# Recognition of an ABM Domain-Containing Protein by a Nanobody

The target, an ABM domain-containing protein from Bacteroidota: MTKKVFAYIWEYIVKEEYMTEFEKVYGPEGDWVQLFRKGKGYFATDLDQDMHSTNRFLTVDYWNTKEDRDNFHKKYSKEFLELDKHCERFTEQERLIGDFDTTMNRYYKM

The starting nanobody: EVQLVESGGGLVRAGGSLRLSCAASLRTPLSSFITMGWFRQDPGKEREFVAAIITDYGITSYPDSVKGRFTISKDNARNAVYLQMNNLKPEDTAVYYCAVKDKFSLRPSFYQYWGQGTQVTVSS

Structure prediction before any mutation:
Amino acid sequence: MTKKVFAYIWEYIVKEEYMTEFEKVYGPEGDWVQLFRKGKGYFATDLDQDMHSTNRFLTVDYWNTKEDRDNFHKKYSKEFLELDKHCERFTEQERLIGDFDTTMNRYYKM
Amino acid sequence: EVQLVESGGGLVRAGGSLRLSCAASLRTPLSSFITMGWFRQDPGKEREFVAAIITDYGITSYPDSVKGRFTISKDNARNAVYLQMNNLKPEDTAVYYCAVKDKFSLRPSFYQYWGQGTQVTVSS
């Protein structure tokens, strides 16, 4: 069975002294995922570390629809923006890779 | 391609008001960006954050130096962002730039696209 979901992908260049904390906060059991799970339609998050440039990471956040992600931002904007401000110190660069319609052949289940 | 054009700058006496506008090209409407901001810069110094708005949510942020005097707003019908500047002071003299980013964030960093700037001069 295939399913279409919304994917939102960011690139991060992480400061060396914050690598471990970044991985904790952005990882699958981290503060971001704990916050996202409060949102209707949240599926999953991948944290990908570049094997050749180990301070470079991608996050891929999956939502059932873009509307679900947008509603989450609206409902939890205070918590989101507080965590975002806290995370400012971890990175040297952050870049949007893009918004995607993703076709997948399996579910992520929590 | 994203092109941002500021307008509304000029010379004003201390205590006066100005309204800056930022317009985007038709190919890239401002509604396609999550966050819009204003910055200002004196020659030879780094750009200073002035205001940000997360579009369609009405969430704003200002540094203490302008809080209560400056207001950022968006007009979706005109595809424009405004900076209303009241009770202007000589230290507000600078080139003002608008900027946009596609991120839900009030942080003053990592803006993706910038305008050319408009001069604001506040005389005593």

The site spans a helical stretch of the target, from Lys66 to Glu88, and the neighbouring strands, which carry Trp10, Glu94, Leu96 and Asp99. Nonpolar side chains such as Phe80 and Leu81 lie beside an acidic patch formed by Asp84, Glu88 and Glu94. The nanobody, numbered sequentially along its chain, initially meets this surface with its CDR2 and CDR3 loops.

All structures and binding effects here are predictions from computer-built interfaces, not measurements. Each round alters the parent sequence, meaning the best design up to that point, and is compared with it.

## CDR3 against the helix and strands

Under the Gln112Ile variant of the first round, interaction with the target is predicted to be favoured. The binder's Gln112 only grazes the target's Leu96, and isoleucine finds no lasting partner, so the contacts do not account for the gain. The change passes into the parent sequence.

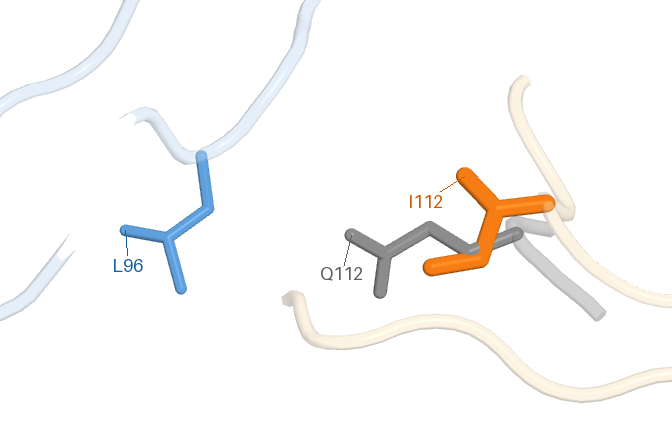
Gln112Ile near Leu96, with the old side chain in gray, the new one in orange and the target in blue. These views use one predicted model apiece and draw its polar contacts as dashes; the text goes by what most predictions agree on, which may be fewer bonds.

In a word, the prediction for Phe104Ile is worse, and by a wide margin. The binder's Phe104 rests against the target's His73, Ser77, Phe80 and Leu81, whereas the variant has no reliably modelled placement. Isoleucine is also nonpolar, but its short, branched shape probably cannot cover the surface that a flat ring does. Phenylalanine stays.

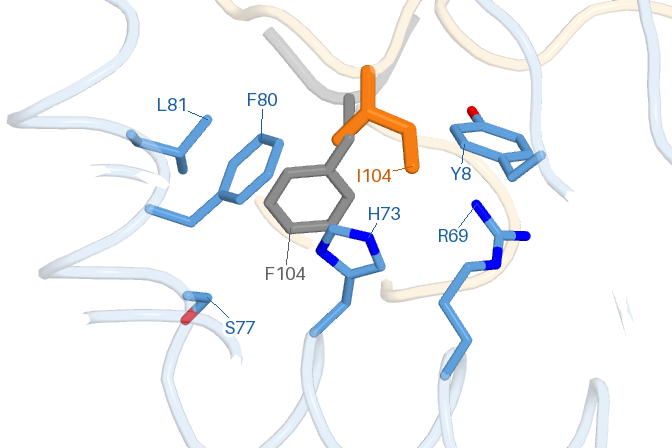
Phe104Ile among the target's Tyr8, Arg69, His73, Ser77, Phe80 and Leu81.

Introducing Asp102Leu is expected to lower binding sharply. The binder's Asp102 lies against the target's Leu96, seemingly a good partner for another leucine, yet the modelled complex becomes uncertain. Aspartate may help to shape CDR3, although its target contact cannot establish this. The change is dropped.

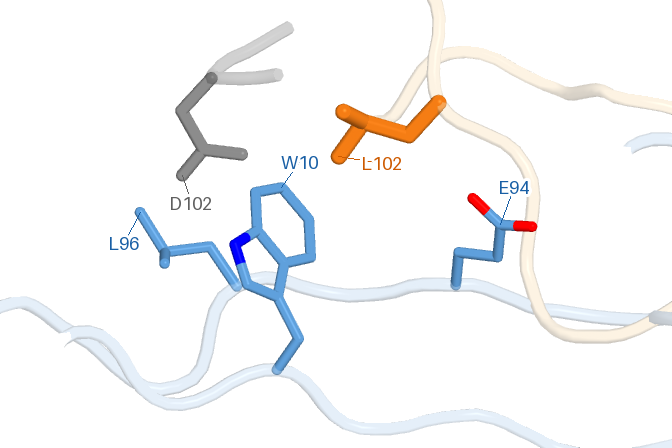
Asp102Leu laid onto the parent's pose, beside the target's Trp10, Glu94 and Leu96.

For the Phe104Trp variant, predicted affinity falls steeply. Tryptophan meets the same target residues as phenylalanine, His73, Ser77, Phe80 and Leu81, so no lost partner explains the result. Taken with the isoleucine result, this suggests a space selective for shape, in which a larger ring fits poorly. Phe104 is retained.

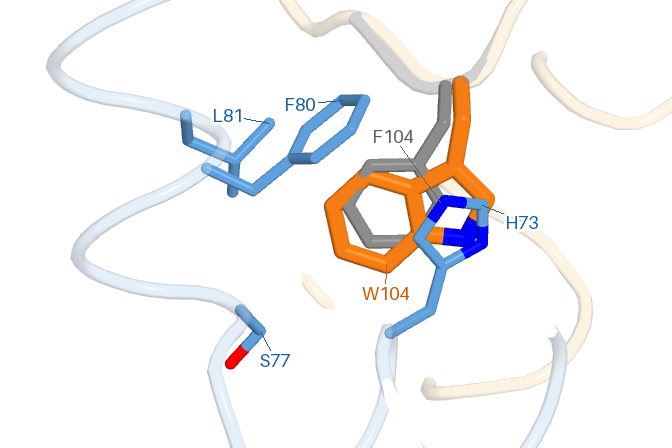
Phe104Trp against the target's His73, Ser77, Phe80 and Leu81.

## The flanks of the site

With Phe33Glu/Tyr57Ala/Phe110Arg, the modelled interaction is strongly disfavoured. In the parent, Phe33 has no regular target contact, Tyr57 lies on the target's His73 and Lys74 and hydrogen-bonds to the Asp70 backbone, and Phe110 covers target residues Glu92 to Glu94. The variant cannot be placed with confidence. It removes aromatic surface from both flanks at once, but this round cannot single out a cause, and the set is discarded.

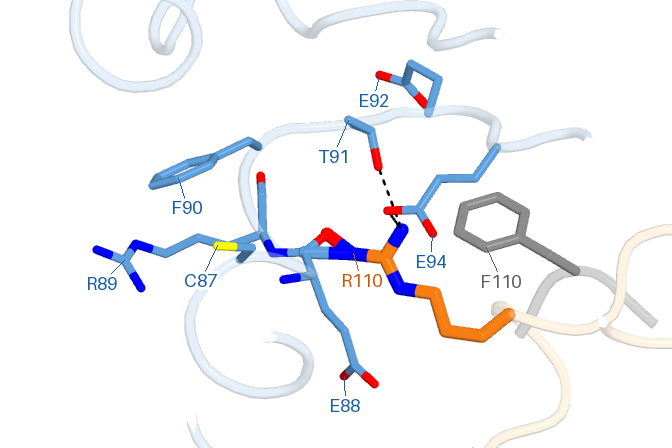
Phe110Arg beside the target's Cys87 to Glu92 segment and Glu94.

The computed verdict on Ser31Gly/Phe33Glu/Phe110Arg is better. Where the binder's Phe110 simply lay on an acidic strand, Arg110 forms a salt bridge with the target's Glu94 and hydrogen-bonds to the side chain and backbone of Thr91.

CDR1 also joins the interface. Glu33 pairs with the target's Arg69 and hydrogen-bonds to His73, despite the like charge of Asp70 nearby. Gly31 brushes the target's Leu96 and Asp99, and the unchanged Ser32 gains hydrogen bonds to Arg69 and Asp99, while the binder's Ile59 eases away from Leu81. Better charge matching plausibly contributes, though no change is isolated. All three are carried forward, and their overlap with the previous round casts suspicion there on Tyr57Ala, or on the absence of Gly31.

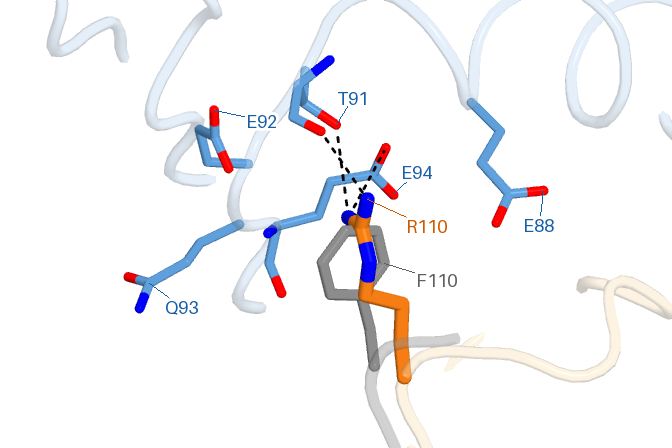
Phe110Arg with the target's Glu88, Thr91, Glu92, Gln93 and Glu94.

## The acidic patch

Introducing Lys103Ile/Phe104Arg/Arg110Ala is predicted to lower binding severely. The parent's Lys103 leans on the target's Trp10 and forms salt bridges with Asp84 and Glu94. The variant removes that charge and the one on Arg110, while putting a new charge where Phe104 meets Phe80 and Leu81. No credible arrangement emerges. Any of these changes could be responsible, and none is kept.

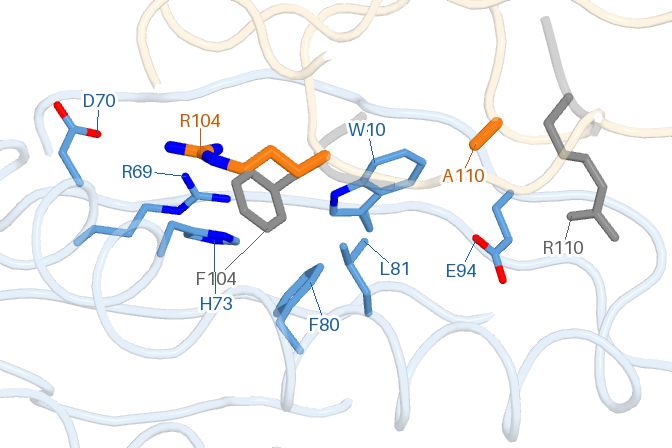
Phe104Arg and Arg110Ala, with target residues including Trp10, His73, Phe80, Leu81 and Glu94.

For Ile59Val/Lys103Val/Ser109Gln, computed affinity drops far below the parent's. Beforehand, the binder's Ile59 only skims the target's Ser77 and Leu81, and Ser109 hydrogen-bonds to Glu88. Afterwards, the binding geometry is unresolved. Valine cannot replace the salt bridges of Lys103, which is a plausible cause, but the other changes may contribute. The parent sequence stands.

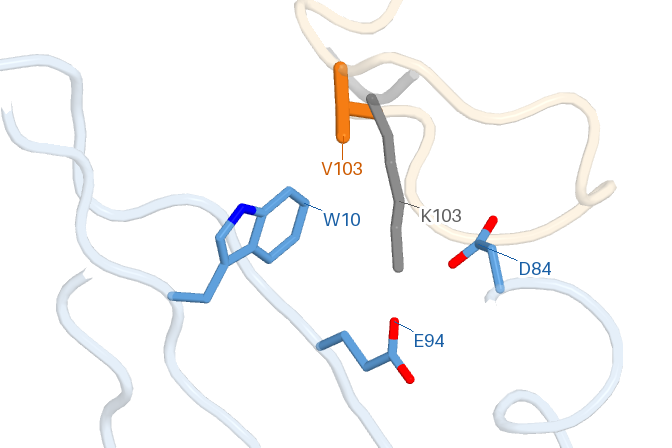
Lys103Val near the target's Trp10, Asp84 and Glu94.

## The rim of the interface

Under the Ile112Gln reversion, interaction with the target is predicted to be disfavoured. Neither side chain holds a contact with the target here. The result agrees with the first round, so the preference may arise within the nanobody, perhaps because isoleucine supports the base of CDR3. Ile112 remains.

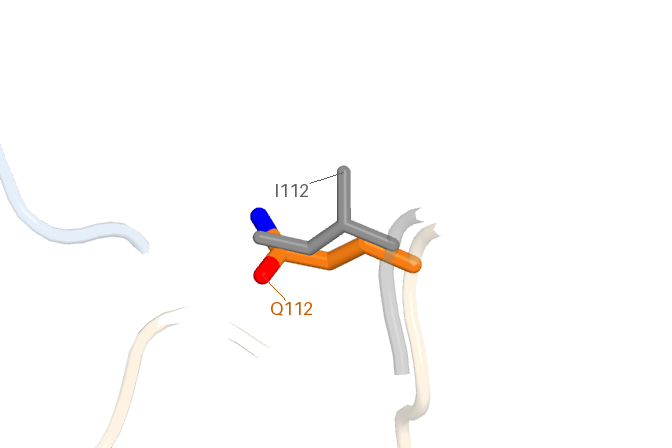
Ile112Gln, with no target residue close enough to be drawn.

Summed up in a word, the forecast for Thr55Ile is worse. This CDR2 position has no lasting target contact with either side chain. Elsewhere, the binder's Glu33 stops packing against the target's Arg69, but that is a weak clue and the cause remains unclear. The change is set aside.

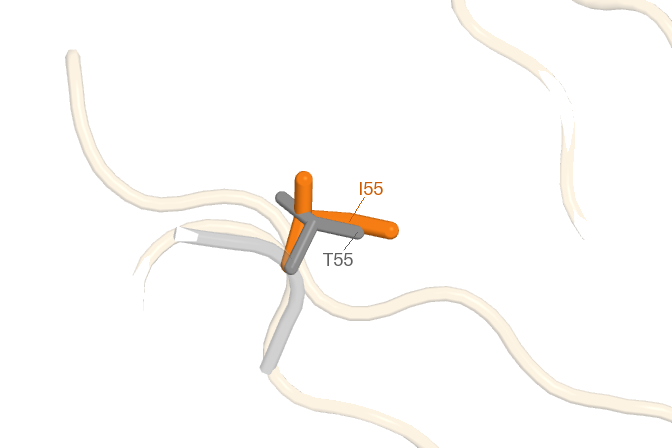
Thr55Ile, with no target residue within drawing range.

Introducing Asp56Ser is expected to lower binding greatly. Neither aspartate nor serine engages the target consistently, and the packing of Glu33 on the target's Arg69 again disappears. The contacts do not explain so large a penalty, which might reflect how the CDR2 turn folds with its present neighbours. The parent keeps Asp56.

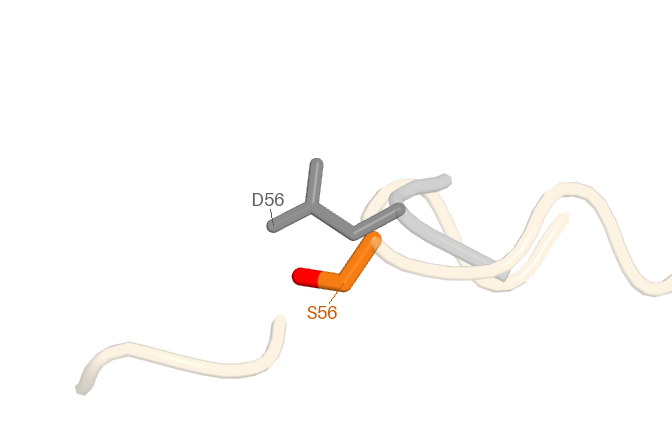
Asp56Ser, shown without target residues because none is close enough.

## The contact faces of CDR2 and CDR3

For Ile59Phe/Asp102Phe/Arg110Tyr, predicted affinity falls a long way. Aromatic rings replace the binder's Ile59 near the target's Leu81, Asp102 on Leu96, and Arg110 at Thr91 and Glu94. The variant has no dependable position on the target. Crowding and the loss of arginine's charge are both possible reasons, and the changes are not adopted.

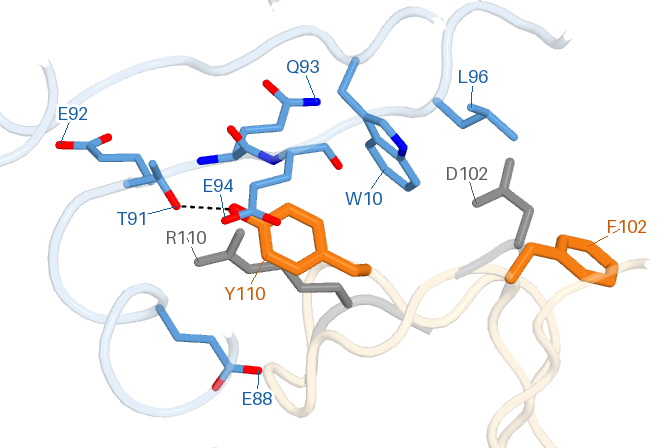
Arg110Tyr and Asp102Phe, with target residues including Trp10, Thr91, Glu94 and Leu96.

With Tyr57Ala, the computed interaction is heavily disfavoured. The binder's Tyr57 lies across the target's His73 and Lys74, and trimming it to a methyl group leaves the docking uncertain. With the rest of CDR2 as it stands, the ring appears to provide useful support. This fits the suspicion raised about the fifth round, and the parent keeps its tyrosine.

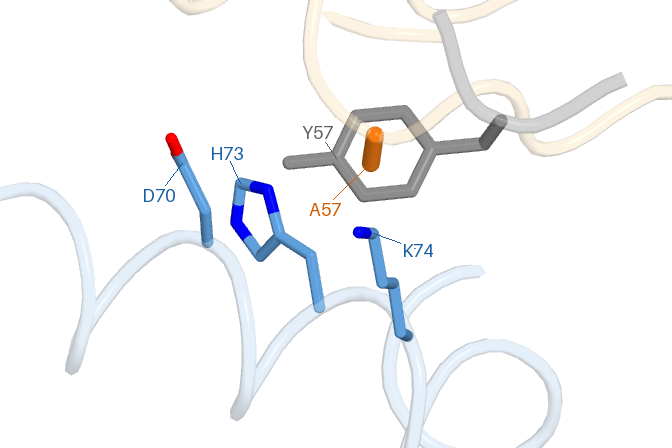
Tyr57Ala beside the target's Asp70, His73 and Lys74.

The prediction for Arg107Lys comes down to much worse. The binder's Arg107 runs along the target's Asp84, Lys85 and Glu88, making salt bridges with Asp84, Glu88 and Glu94. Lysine preserves the charge, yet no convincing complex results. Arginine's longer reach and broad guanidinium group probably let it span carboxylates that a single amine cannot. Arg107 is kept.

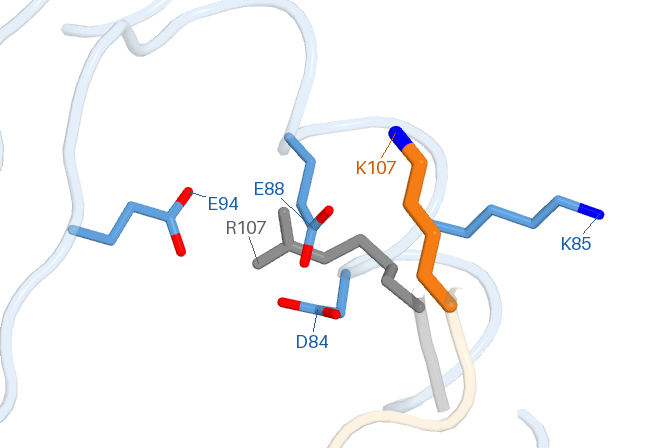
Arg107Lys among the target's Asp84, Lys85, Glu88 and Glu94.

Introducing Asp102Ser/Ser109Thr/Arg110Ala is predicted to weaken binding substantially. These changes affect the binder's contacts with the target's Leu96, Glu88, and Thr91 and Glu94, respectively, and the variant's placement is unreliable. Threonine keeps a hydroxyl group, but alanine can reproduce none of arginine's polar side-chain bonds. The effects cannot be separated, and the parent is unchanged.

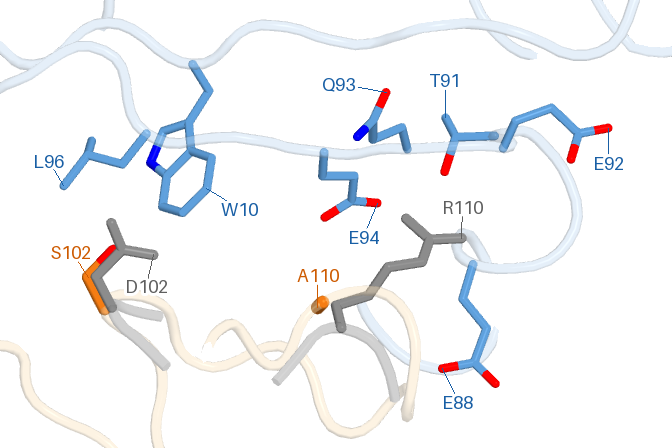
Arg110Ala and Asp102Ser, with target residues including Trp10, Thr91, Glu94 and Leu96.

For the Lys103Ser variant, modelled affinity declines sharply. Serine still touches the target's Trp10, but the salt bridges to Asp84 and Glu94 are gone. The interface readjusts: the binder's Ile59 settles on Leu81, and Arg107 and Arg110 gain hydrogen bonds to the target backbone, while Ser32, Glu33 and Arg110 lose some of their contacts. These gains seem unable to replace a positive charge that reaches the acidic patch, so Lys103 stays.

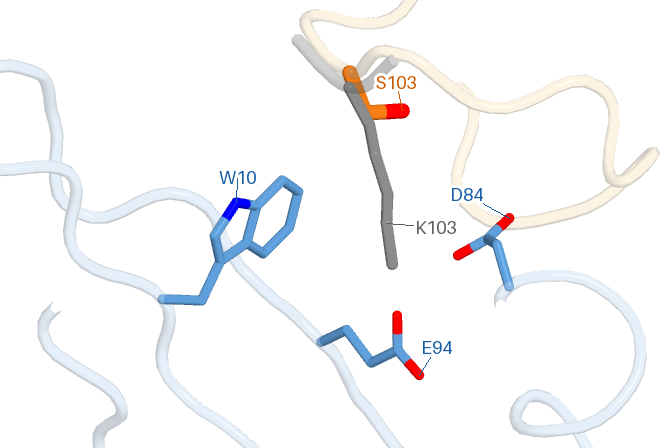
Lys103Ser with the target's Trp10, Asp84 and Glu94.

Under Lys103Asp/Phe104Leu/Arg107Lys, the interaction is expected to be strongly disfavoured. Aspartate brings a negative charge to the position facing the target's Asp84 and Glu94, leucine removes the ring beside Phe80 and Leu81, and lysine repeats a change already costly alone. No trustworthy complex is obtained, so the share of each is unknown. The set is discarded.

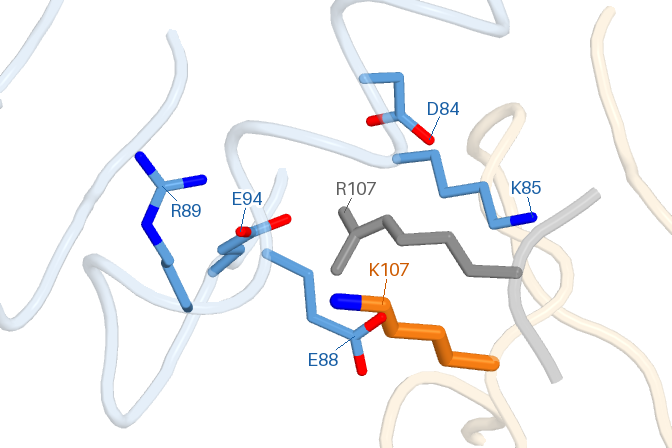
Arg107Lys laid onto the parent's pose, near the target's Asp84, Lys85, Glu88, Arg89 and Glu94.

## The CDR2 turn

In a word, the prediction for Thr55Ile/Asp56Ser/Tyr57Ala is better. Ile55 stays clear of the target, while Ser56 and Ala57 only brush its Lys74. Tyrosine's packing on His73 and Lys74 is gone, and the binder's Glu33 loses both its packing and its salt bridge with Arg69.

The contacts do not explain the gain, and each of these changes was unfavourable alone. One interpretation is that the adjacent residues set the shape of the turn together, so that replacing all three permits a fit that no single change can reach. All three are carried forward.

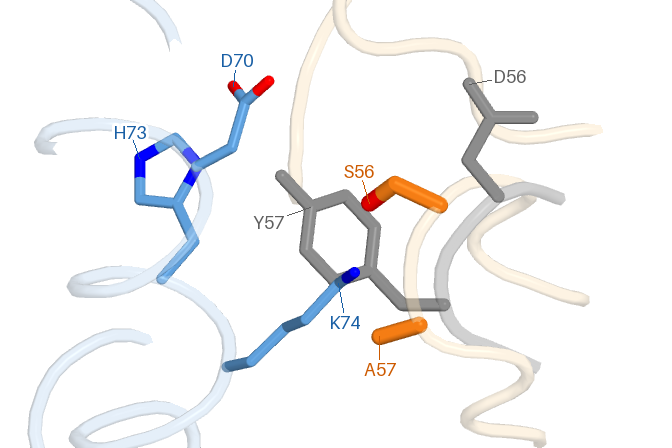
Tyr57Ala and Asp56Ser near the target's Asp70, His73 and Lys74.

## The assembled interface

The best design overall has this sequence: EVQLVESGGGLVRAGGSLRLSCAASLRTPLGSEITMGWFRQDPGKEREFVAAIIISAGITSYPDSVKGRFTISKDNARNAVYLQMNNLKPEDTAVYYCAVKDKFSLRPSRYIYWGQGTQVTVSS

It carries Ser31Gly/Phe33Glu/Thr55Ile/Asp56Ser/Tyr57Ala/Phe110Arg/Gln112Ile. Its interface is modelled with confidence, and it is predicted to bind far better than the starting nanobody.

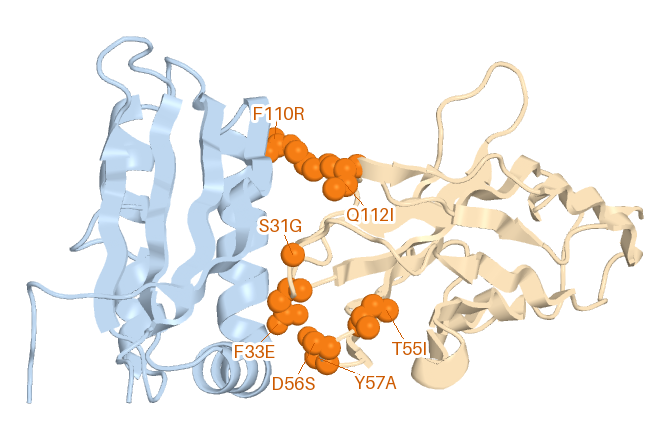
The whole final complex, with the target in pale blue, the binder in pale orange and the side chains that differ from the start as orange spheres.

The predictions favour a binder whose CDR3 serves both the nonpolar and the acidic parts of this site. Against the target's His73, Ser77, Phe80 and Leu81, they favour phenylalanine at binder position 104, with Ile54, Ile59 and Leu106 also gathered around Leu81. Against Asp84, Glu88 and Glu94, they favour positive side chains, notably lysine at 103 and arginine specifically at 107. Arg110 and the hydroxyls of Ser105 and Ser109 complete this network, although none was tested alone.

At the edges, the preferred design keeps Asp102 against the target's Leu96 and has isoleucine at 112. Its polar CDR1 places Ser32 against the target's Lys66, Arg69 and Asp99, and Glu33 against His73.

The predictions argue against reshaping the side chain at 104, removing the charge at 103, exchanging Arg107 for lysine or putting leucine at 102. They also argue against changing positions 55 to 57 piecemeal, since Ile55, Ser56 and Ala57 are favoured as a set.